# A nanobody against Brassica SUMO, mutant by mutant

The starting design was a 117-residue nanobody modelled against a small ubiquitin-related modifier (SUMO) from Brassica. Its structures, and every verdict on whether a mutation strengthened, weakened or maintained binding, were computed rather than measured.

Target sequence: MVSSSTTISVSCASKKSRSPKPQKKITVKVKTQQGGEEDVYKLGYGTHLNKLMQAYCTKRNLDEGTVRFIFGKKQLKPRSTPAQLKMKEGDVIDIVTDQDGA

Starting binder: QLQLVESGGGLVQAGGSLRLSCTASGSTYAMGWFRQGPGKEREFVASIDFGDGVYYYVDSVKGRFTISRDNAKNTLYLQMNSLKSEDTAVYYCAAKRTSVNGRLNHWGKGTRVTVSS

This is the structural model for those sequences.
């Protein structure tokens, strides 16, 4: 059985932190459109979403160039943040790969 | 050919600590730790992207495991504290050499960690 919920936390090294105080964190879910697979990410509300994209692709050993991330029917921009997109706790990002439409 | 050599595995009592090392024979863009427990598929544990210093943990190890590196030695570390029996696994170091694109395509042979109760 490979259908398990795994939560991954995203953090920056302290030397590169721009914030002197803790950022609000949110939980975001990532699902394929076929269903069944779900990953969970905890990240800062001001964290660029390319960090979530990198975490997902690293965790699943995927080439980032073959995966698209969709929120609200729009492809996510790498430098967008949960704050800019007004994401809520538990919001869902959908995954589309180049081979899903076959 | 990039080589990755893990060390630091062993037998430890529950609640104990181990520090794993992985030395790379050359520069890497990102490195991480995966593990495979008995009868299970290999699973992600932690990783670090060396370009921007972002690191990632699976939640089951967060607060107990710390990933770090020594750039001068091309060495990735995993400090494992408060070990539990479910942490028993072969731990593998993985790396990618050049960029965010592509897969983790360089793997070590693994180091075994056994946590006894």
């Amino acid at each position: 059985m490979v259908s398990s919920s795994t939560t991954i936390s995203v953090s920056c090294a302290s030397k590169k932190s721009r914030s002197p105080k803790p950022q609000k964190k949110i939980t975001v879910k990532v699902k394929t459109q076929q269903g069944g697979e779900e990953d969970v990410y905890k990240l800062g509300y001001g964290t660029h979403l390319n960090k979530l994209m990198q975490a997902y692709c690293t965790k699943r050993n995927l080439d980032e160039g073959t995966v698209r991330f969709i929120f609200g029917k729009k492809q996510l921009k790498p430098r967008s943040t949960p704050a800019q997109l007004k994401m809520k706790e538990g919001d869902v990002i959908d995954i589309v790969t180049d081979q899903d439409g076959a | 050919q990039l080589q990755l050599v893990e060390s630091g595995g062993g037998l430890v009592q529950a609640g104990g600590s181990l520090r794993l090392s992985c030395t790379a024979s050359g520069s890497t863009y990102a490195m991480g730790w995966f593990r495979q427990g008995p009868g299970k598929e290999r699973e992600f544990v932690a990783s670090i992207d060396f370009g921007d210093g972002v690191y990632y943990y699976v939640d089951s190890v967060k607060g107990r495991f710390t990933i770090s590196r020594d750039n001068a030695k091309n060495t990735l570390y995993l400090q494992m504290n408060s070990l539990k029996s479910e942490d028993t696994a072969v731990y593998y170091c993985a790396a990618k050499r050049t960029s965010v694109n592509g897969r983790l395509n360089h793997w070590g042979k693994g180091t075994r960690v056994t946590v006894s109760s």

Numbering runs sequentially along each chain and follows no antibody scheme. The binder lay alongside a target strand, with its Y55, Y57 and D59 making backbone hydrogen bonds to target S11, S9 and T7. Binder Y56 reached between that strand and a helix, touching target I8, V10 and A55. Target K51 formed a salt bridge with binder D52 and rested against binder V54. Farther along, binder residues 102 to 104 met the target loop around N61 and D63.

Each mutant was made from, and compared with, the best design so far, called the reference.

## 1. S47→D, Y55→I and R103→L

The binder with S47→D, Y55→I and R103→L was predicted to bind far less avidly than the reference. Binder S47 had grazed target T58, Y55 had covered target residues 11 to 13, and R103 had leaned on target N61. The mutant could not be placed reliably, and no single mutation could be blamed.

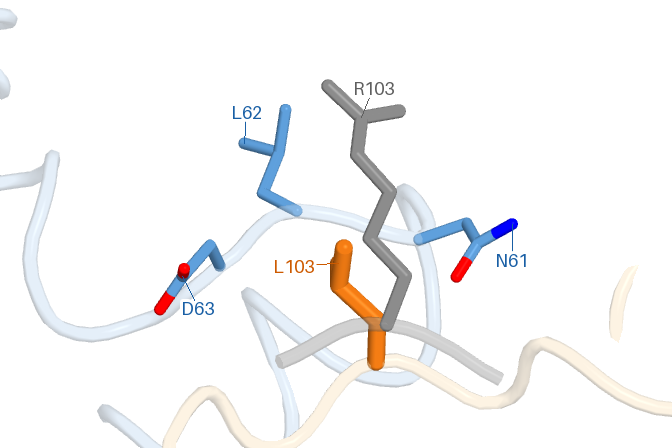
R103→L laid onto the earlier pose near target N61, L62 and D63, with the old side chain gray, the new one orange and target residues blue. Here and below, any dashes link polar atoms that lie close in one sampled model; some don't hold up in repeat predictions, and the text doesn't count them.

## 2. Y55→L

The Y55→L variant bound about as well in the prediction, and the reference stayed. Leucine kept the backbone hydrogen bond to target S11 and still touched A13, suggesting that strand pairing mattered more here than the ring's broader coverage.

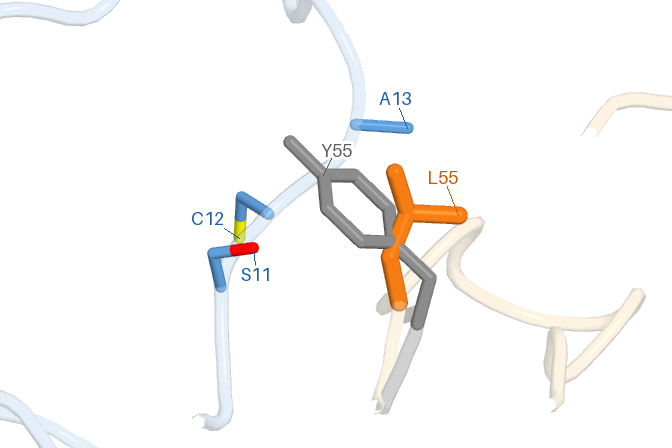
Y55→L beside target S11, C12 and A13.

## 3. L104→S

The computed outcome of L104→S for target engagement was a large loss. Binder L104 had hydrogen-bonded through its backbone to target N61, and the mutant had no dependable pose. Serine offers the same backbone, so that contact did not explain the result.

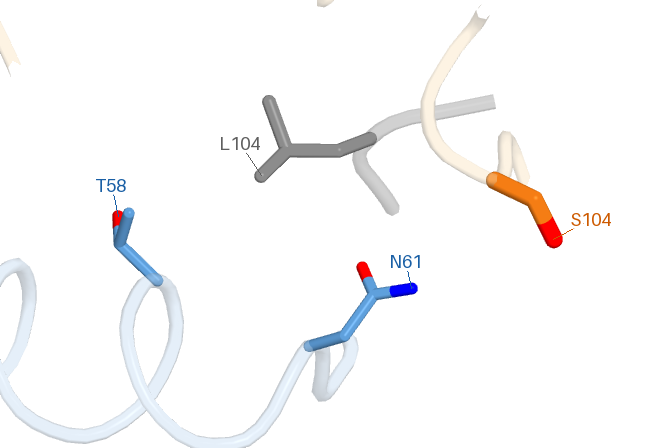
L104→S laid onto the earlier pose near target T58 and N61.

## 4. S47→Q, Y56→W and L104→Q

With S47→Q, Y56→W and L104→Q, the binder was expected to hold the target much less tightly. Binder Y56 had hydrogen-bonded to target Q54 and the K51 backbone, while the other two residues lay by target T58 and N61. No convincing complex emerged, and the individual effects could not be separated.

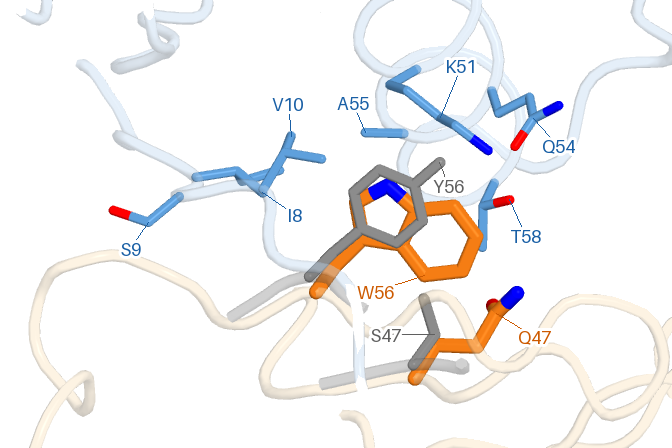
Y56→W and S47→Q among target I8, V10, K51, Q54, A55 and T58.

## 5. V100→G

The V100→G variant was predicted to bind about as well and was not kept. Valine had only brushed target Q54 and E64, and glycine made no lasting contact, so there was apparently little to lose.

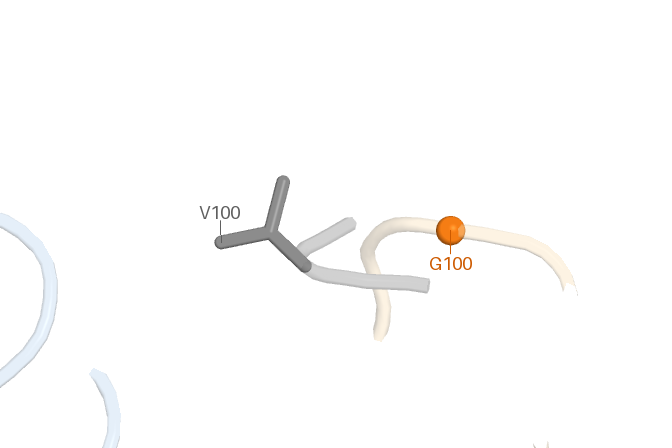
V100→G, with the old binder laid onto the new pose and no target residue near enough to draw.

## 6. V100→S

For V100→S, the computed outcome was essentially no change, and the reference stood. Serine skimmed target E64, where valine had skimmed both Q54 and E64. The position seemed to have little need for a hydrophobic side chain.

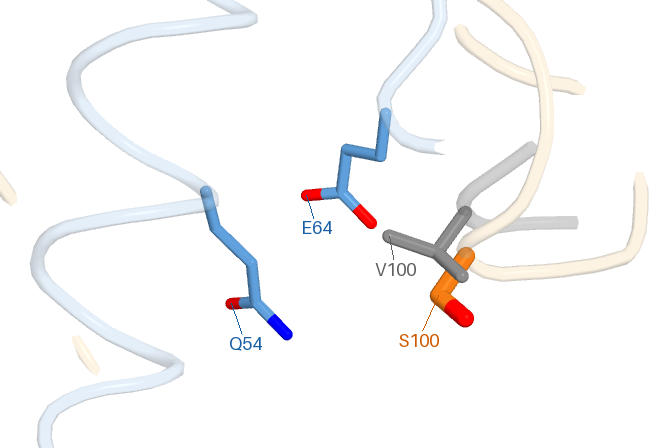
V100→S near target Q54 and E64.

## 7. N101→Y

The binder with N101→Y was predicted to bind far more avidly and became the reference. Asparagine had hardly reached target D63 and G65, whereas tyrosine lay against target M53, Q54, C57 and E64. Its broad ring probably covered helical surface that the small amide could not.

The surroundings shifted too. Binder F34 and F44 gained contact with target T58, and the binder's G102 backbone bonded to target Q54. Hydrogen bonds from binder Y56 to target Q54 and binder L104 to target N61 disappeared.

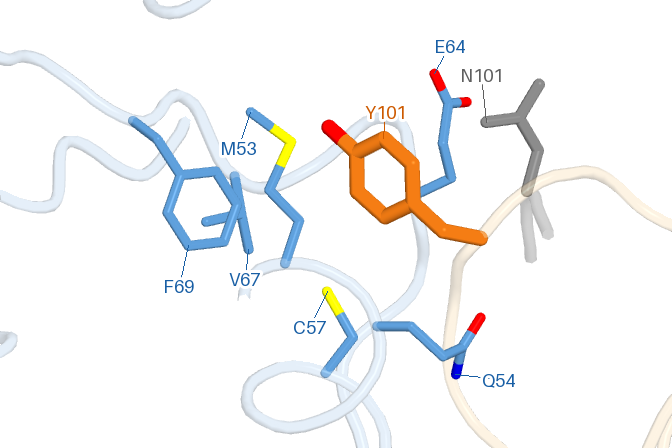
N101→Y near target M53, Q54, C57 and E64, with the old binder laid onto the new pose.

## 8. V54→T, Y55→T and T98→S

The variant carrying V54→T, Y55→T and T98→S bound about as well in the model and was set aside. Binder T54 retained contact with target K51 and added C12, T55 stayed paired with target S11, and position 98 remained without stable contact. A new salt bridge from binder D49 to target K51 may have helped offset binder Y101 losing contact with target Q54 and E64.

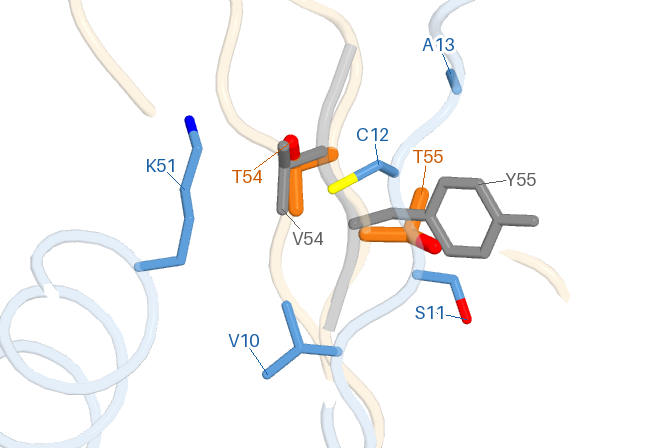
V54→T and Y55→T beside target S11, C12, A13 and K51.

## 9. D52→K, Y55→V and G102→E

Together, D52→K, Y55→V and G102→E brought a large predicted loss of engagement. Binder D52 had paired with target K51, while the backbones of binder Y55 and G102 had bonded to target S11 and Q54. Repulsion between the new lysine and target K51 was plausible, but the mutant gave no trustworthy pose and the charge reversal was not tested alone.

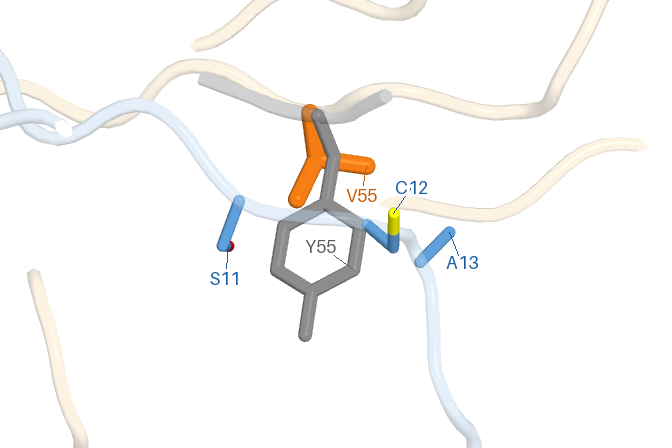
Y55→V beside target S11, C12 and A13.

## 10. Y56→W

The binder with Y56→W alone was expected to bind far less avidly. Tryptophan still touched target I8, V10 and A55 and added Q54, but lost both the packing against target K51 and the hydrogen bond to its backbone. The larger ring probably fitted poorly between strand and helix.

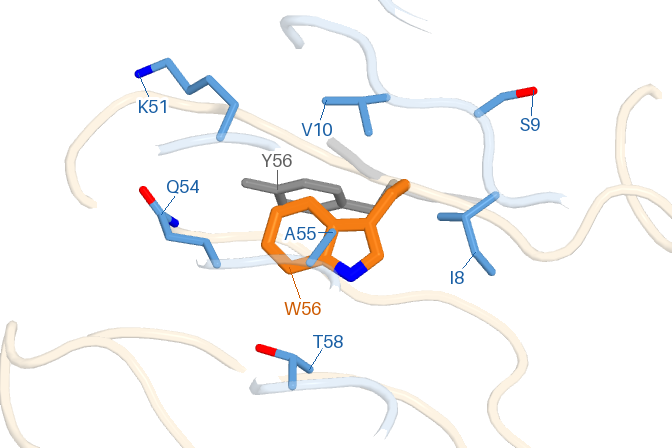
Y56→W among target I8, V10, K51, Q54 and A55.

## 11. V54→N

The V54→N variant was predicted to bind much worse. Valine had rested against target K51, and no reliable arrangement was found with asparagine. Since threonine had been tolerated in mutant 8, a compact, beta-branched shape may have mattered more than strict hydrophobicity.

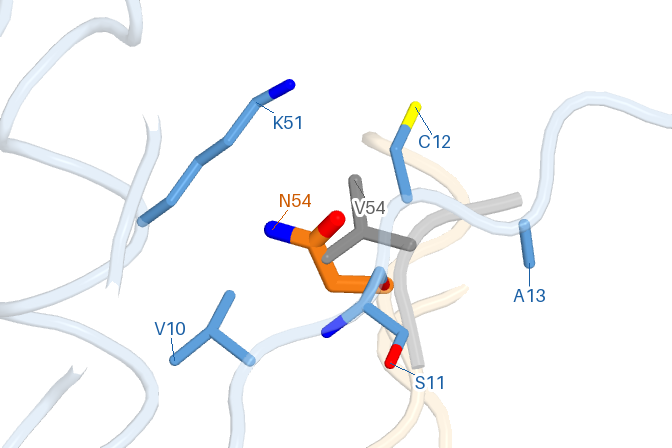
V54→N near target V10, C12 and K51.

## 12. Y101→R

The modelled outcome of Y101→R was a steep loss of binding. Arginine touched target G65 instead of the M53, Q54, C57 and E64 patch, and binder F34 and F44 came away from target T58. A flexible, charged chain seemed a poor substitute for the ring.

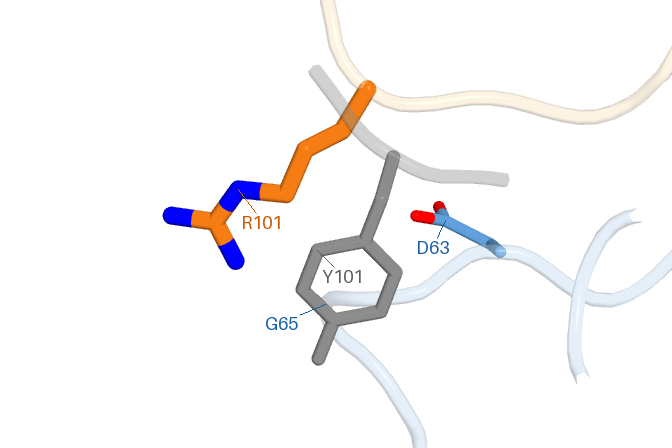
Y101→R near target D63 and G65, with the old binder laid onto the new pose.

## 13. Y101→H

With Y101→H, the binder was predicted to bind far more weakly than the reference. Histidine left the helical patch and only grazed target D63, while binder R103 lost its backbone bond to target L62 and its salt bridge to target D63. A smaller, more polar ring was apparently insufficient.

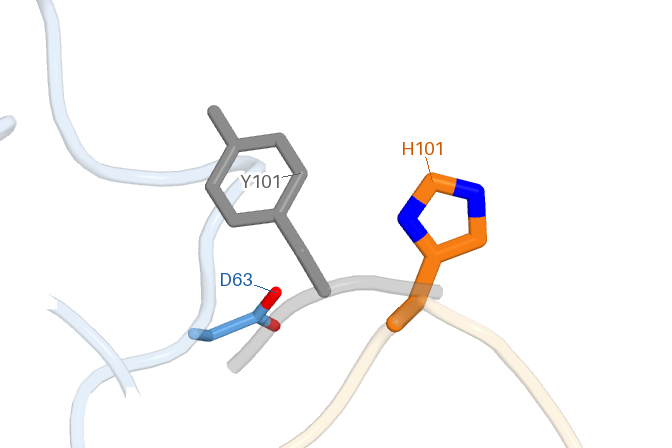
Y101→H near target D63, with the old binder laid onto the new pose.

## 14. G53→S

The G53→S variant bound much worse in the prediction. Serine made a backbone hydrogen bond with target A13, which glycine had only brushed in the reference. However, binder F34 and F44 lost target T58, and binder Y56 lost target I8. The local bond may have come at the expense of packing elsewhere.

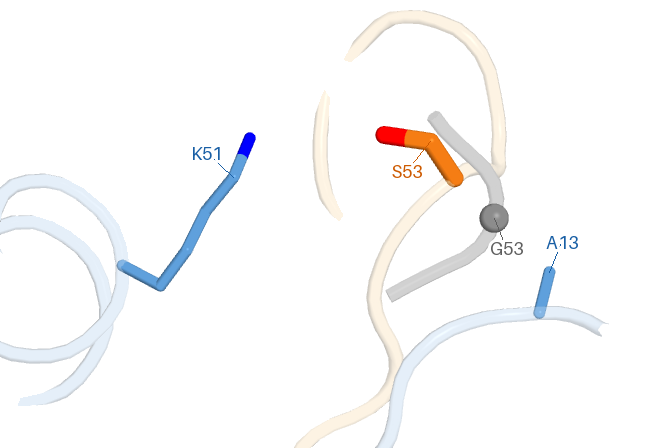
G53→S near target A13 and K51.

## 15. V54→K

For V54→K, the computed result was a large drop in engagement. The mutant could not be positioned with confidence. Replacing valine with a long, positive side chain next to target K51 probably suited neither the shape nor the charge of the site.

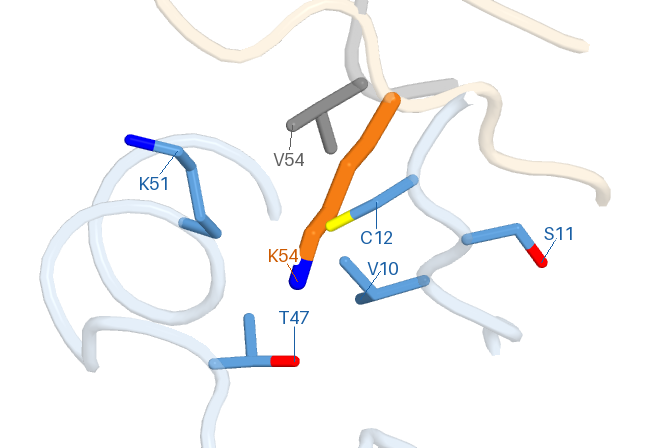
V54→K laid onto the earlier pose near target V10, C12, T47 and K51.

## 16. A30→F

The binder with A30→F was expected to bind more avidly and became the reference. Alanine had made no persistent contact, whereas phenylalanine reached target Q54, presumably filling unused space. Binder D49 also gained a salt bridge to target K51, while binder F44 lost contact with target K59.

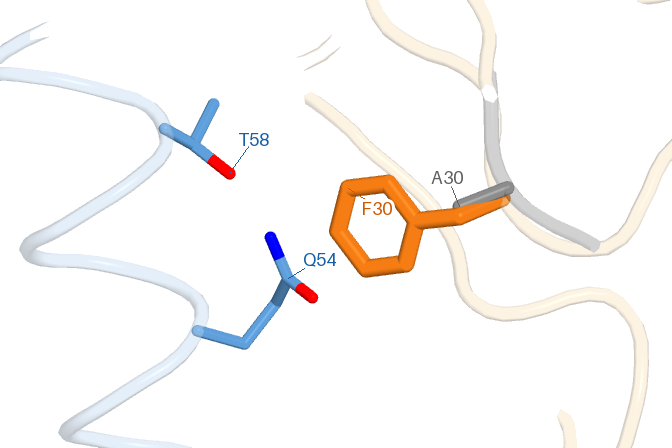
A30→F beside target Q54 and T58.

## 17. F30→R, Y55→L and L104→F

The variant with F30→R, Y55→L and L104→F was predicted to bind far worse. The replaced residues had touched target Q54, S11 and T58, respectively, and no credible pose remained. Y55→L had been neutral in the starting design, which cast suspicion on the other two without distinguishing them.

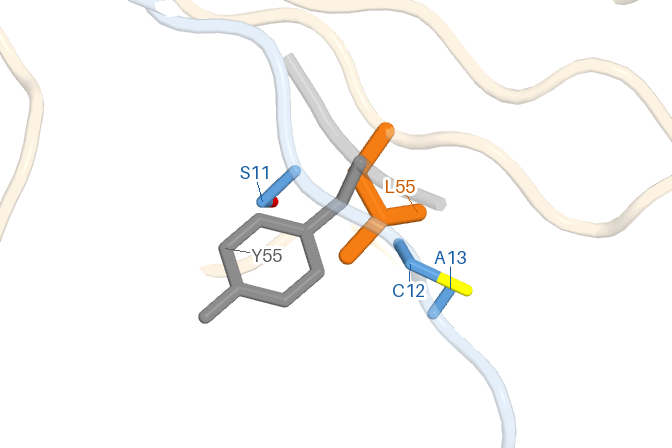
Y55→L beside target S11, C12 and A13.

## 18. Y55→T, V100→G and G102→S

The predicted outcome of Y55→T, V100→G and G102→S was improved engagement, and all three entered the reference. Binder T55 kept its backbone pairing with target S11 and added hydrogen bonding to it, while G100 only grazed target E64, where valine had packed. Binder S102 retained the backbone bond to target Q54, touched target D63 and bonded to the target's E64 backbone.

Elsewhere, the binder's Y101 backbone gained bonds to target Q54 and E64, and binder Y56 lost its bond to target K51. The small hydroxyl side chains plausibly helped, although no mutation could be credited alone.

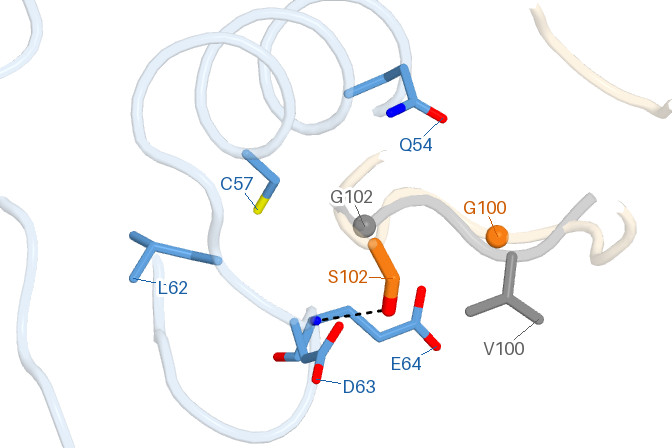
G102→S and V100→G near target Q54, C57, L62, D63 and E64.

## 19. V54→I, Y56→V and Y101→W

The binder with V54→I, Y56→V and Y101→W was predicted to bind far less avidly. Isoleucine preserved contact with target K51, but binder V56 kept only target V10, losing K51 and A55. Binder W101 lost target C57 and the backbone bond to target Q54. Poorer fit at either aromatic position could have contributed.

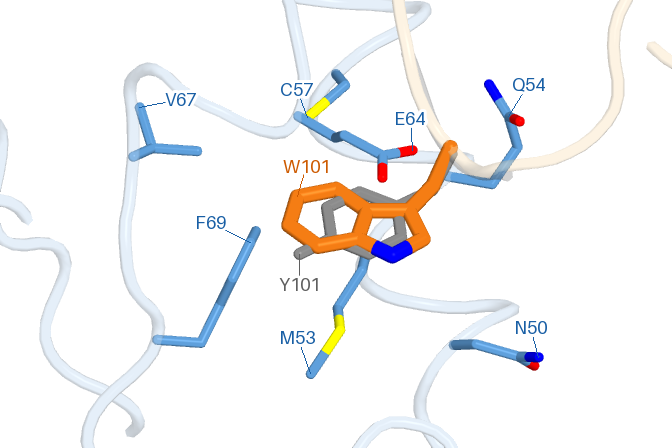
Y101→W among target M53, Q54, C57 and E64.

## What the target wants from a binder

The best design was mutant 18, carrying A30→F, Y55→T, V100→G, N101→Y and G102→S. It was predicted to bind far better than the start, with a confidently modelled interface.

Final binder: QLQLVESGGGLVQAGGSLRLSCTASGSTYFMGWFRQGPGKEREFVASIDFGDGVTYYVDSVKGRFTISRDNAKNTLYLQMNSLKSEDTAVYYCAAKRTSGYSRLNHWGKGTRVTVSS

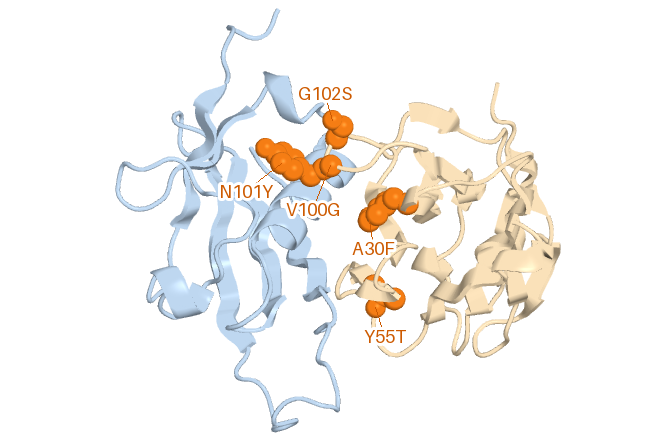
The whole final complex, with the target pale blue, the binder pale orange and side chains that differ from the start as orange spheres.

The predictions favored a binder that paired its backbone with the target strand through positions 55, 57 and 59 while covering the helical surface with aromatic side chains. Tyrosine was preferred at binder positions 56 and 101, and phenylalanine over alanine at 30. Binder F34, F44 and L104 gathered around target T58.

Near target K51, the favored arrangement was acidic residues at binder 49 and 52, glycine at 53 and a small, branched residue at 54. Binder S102 and R103 supplied polar contacts around target D63. Binder positions 55 and 100 were more permissive, with threonine and glycine in the best combination.

The predictions argued against tryptophan at binder 56, arginine or histidine at 101, asparagine or lysine at 54, and serine at 53 or 104. Positive charge beside target K51 also looked best avoided.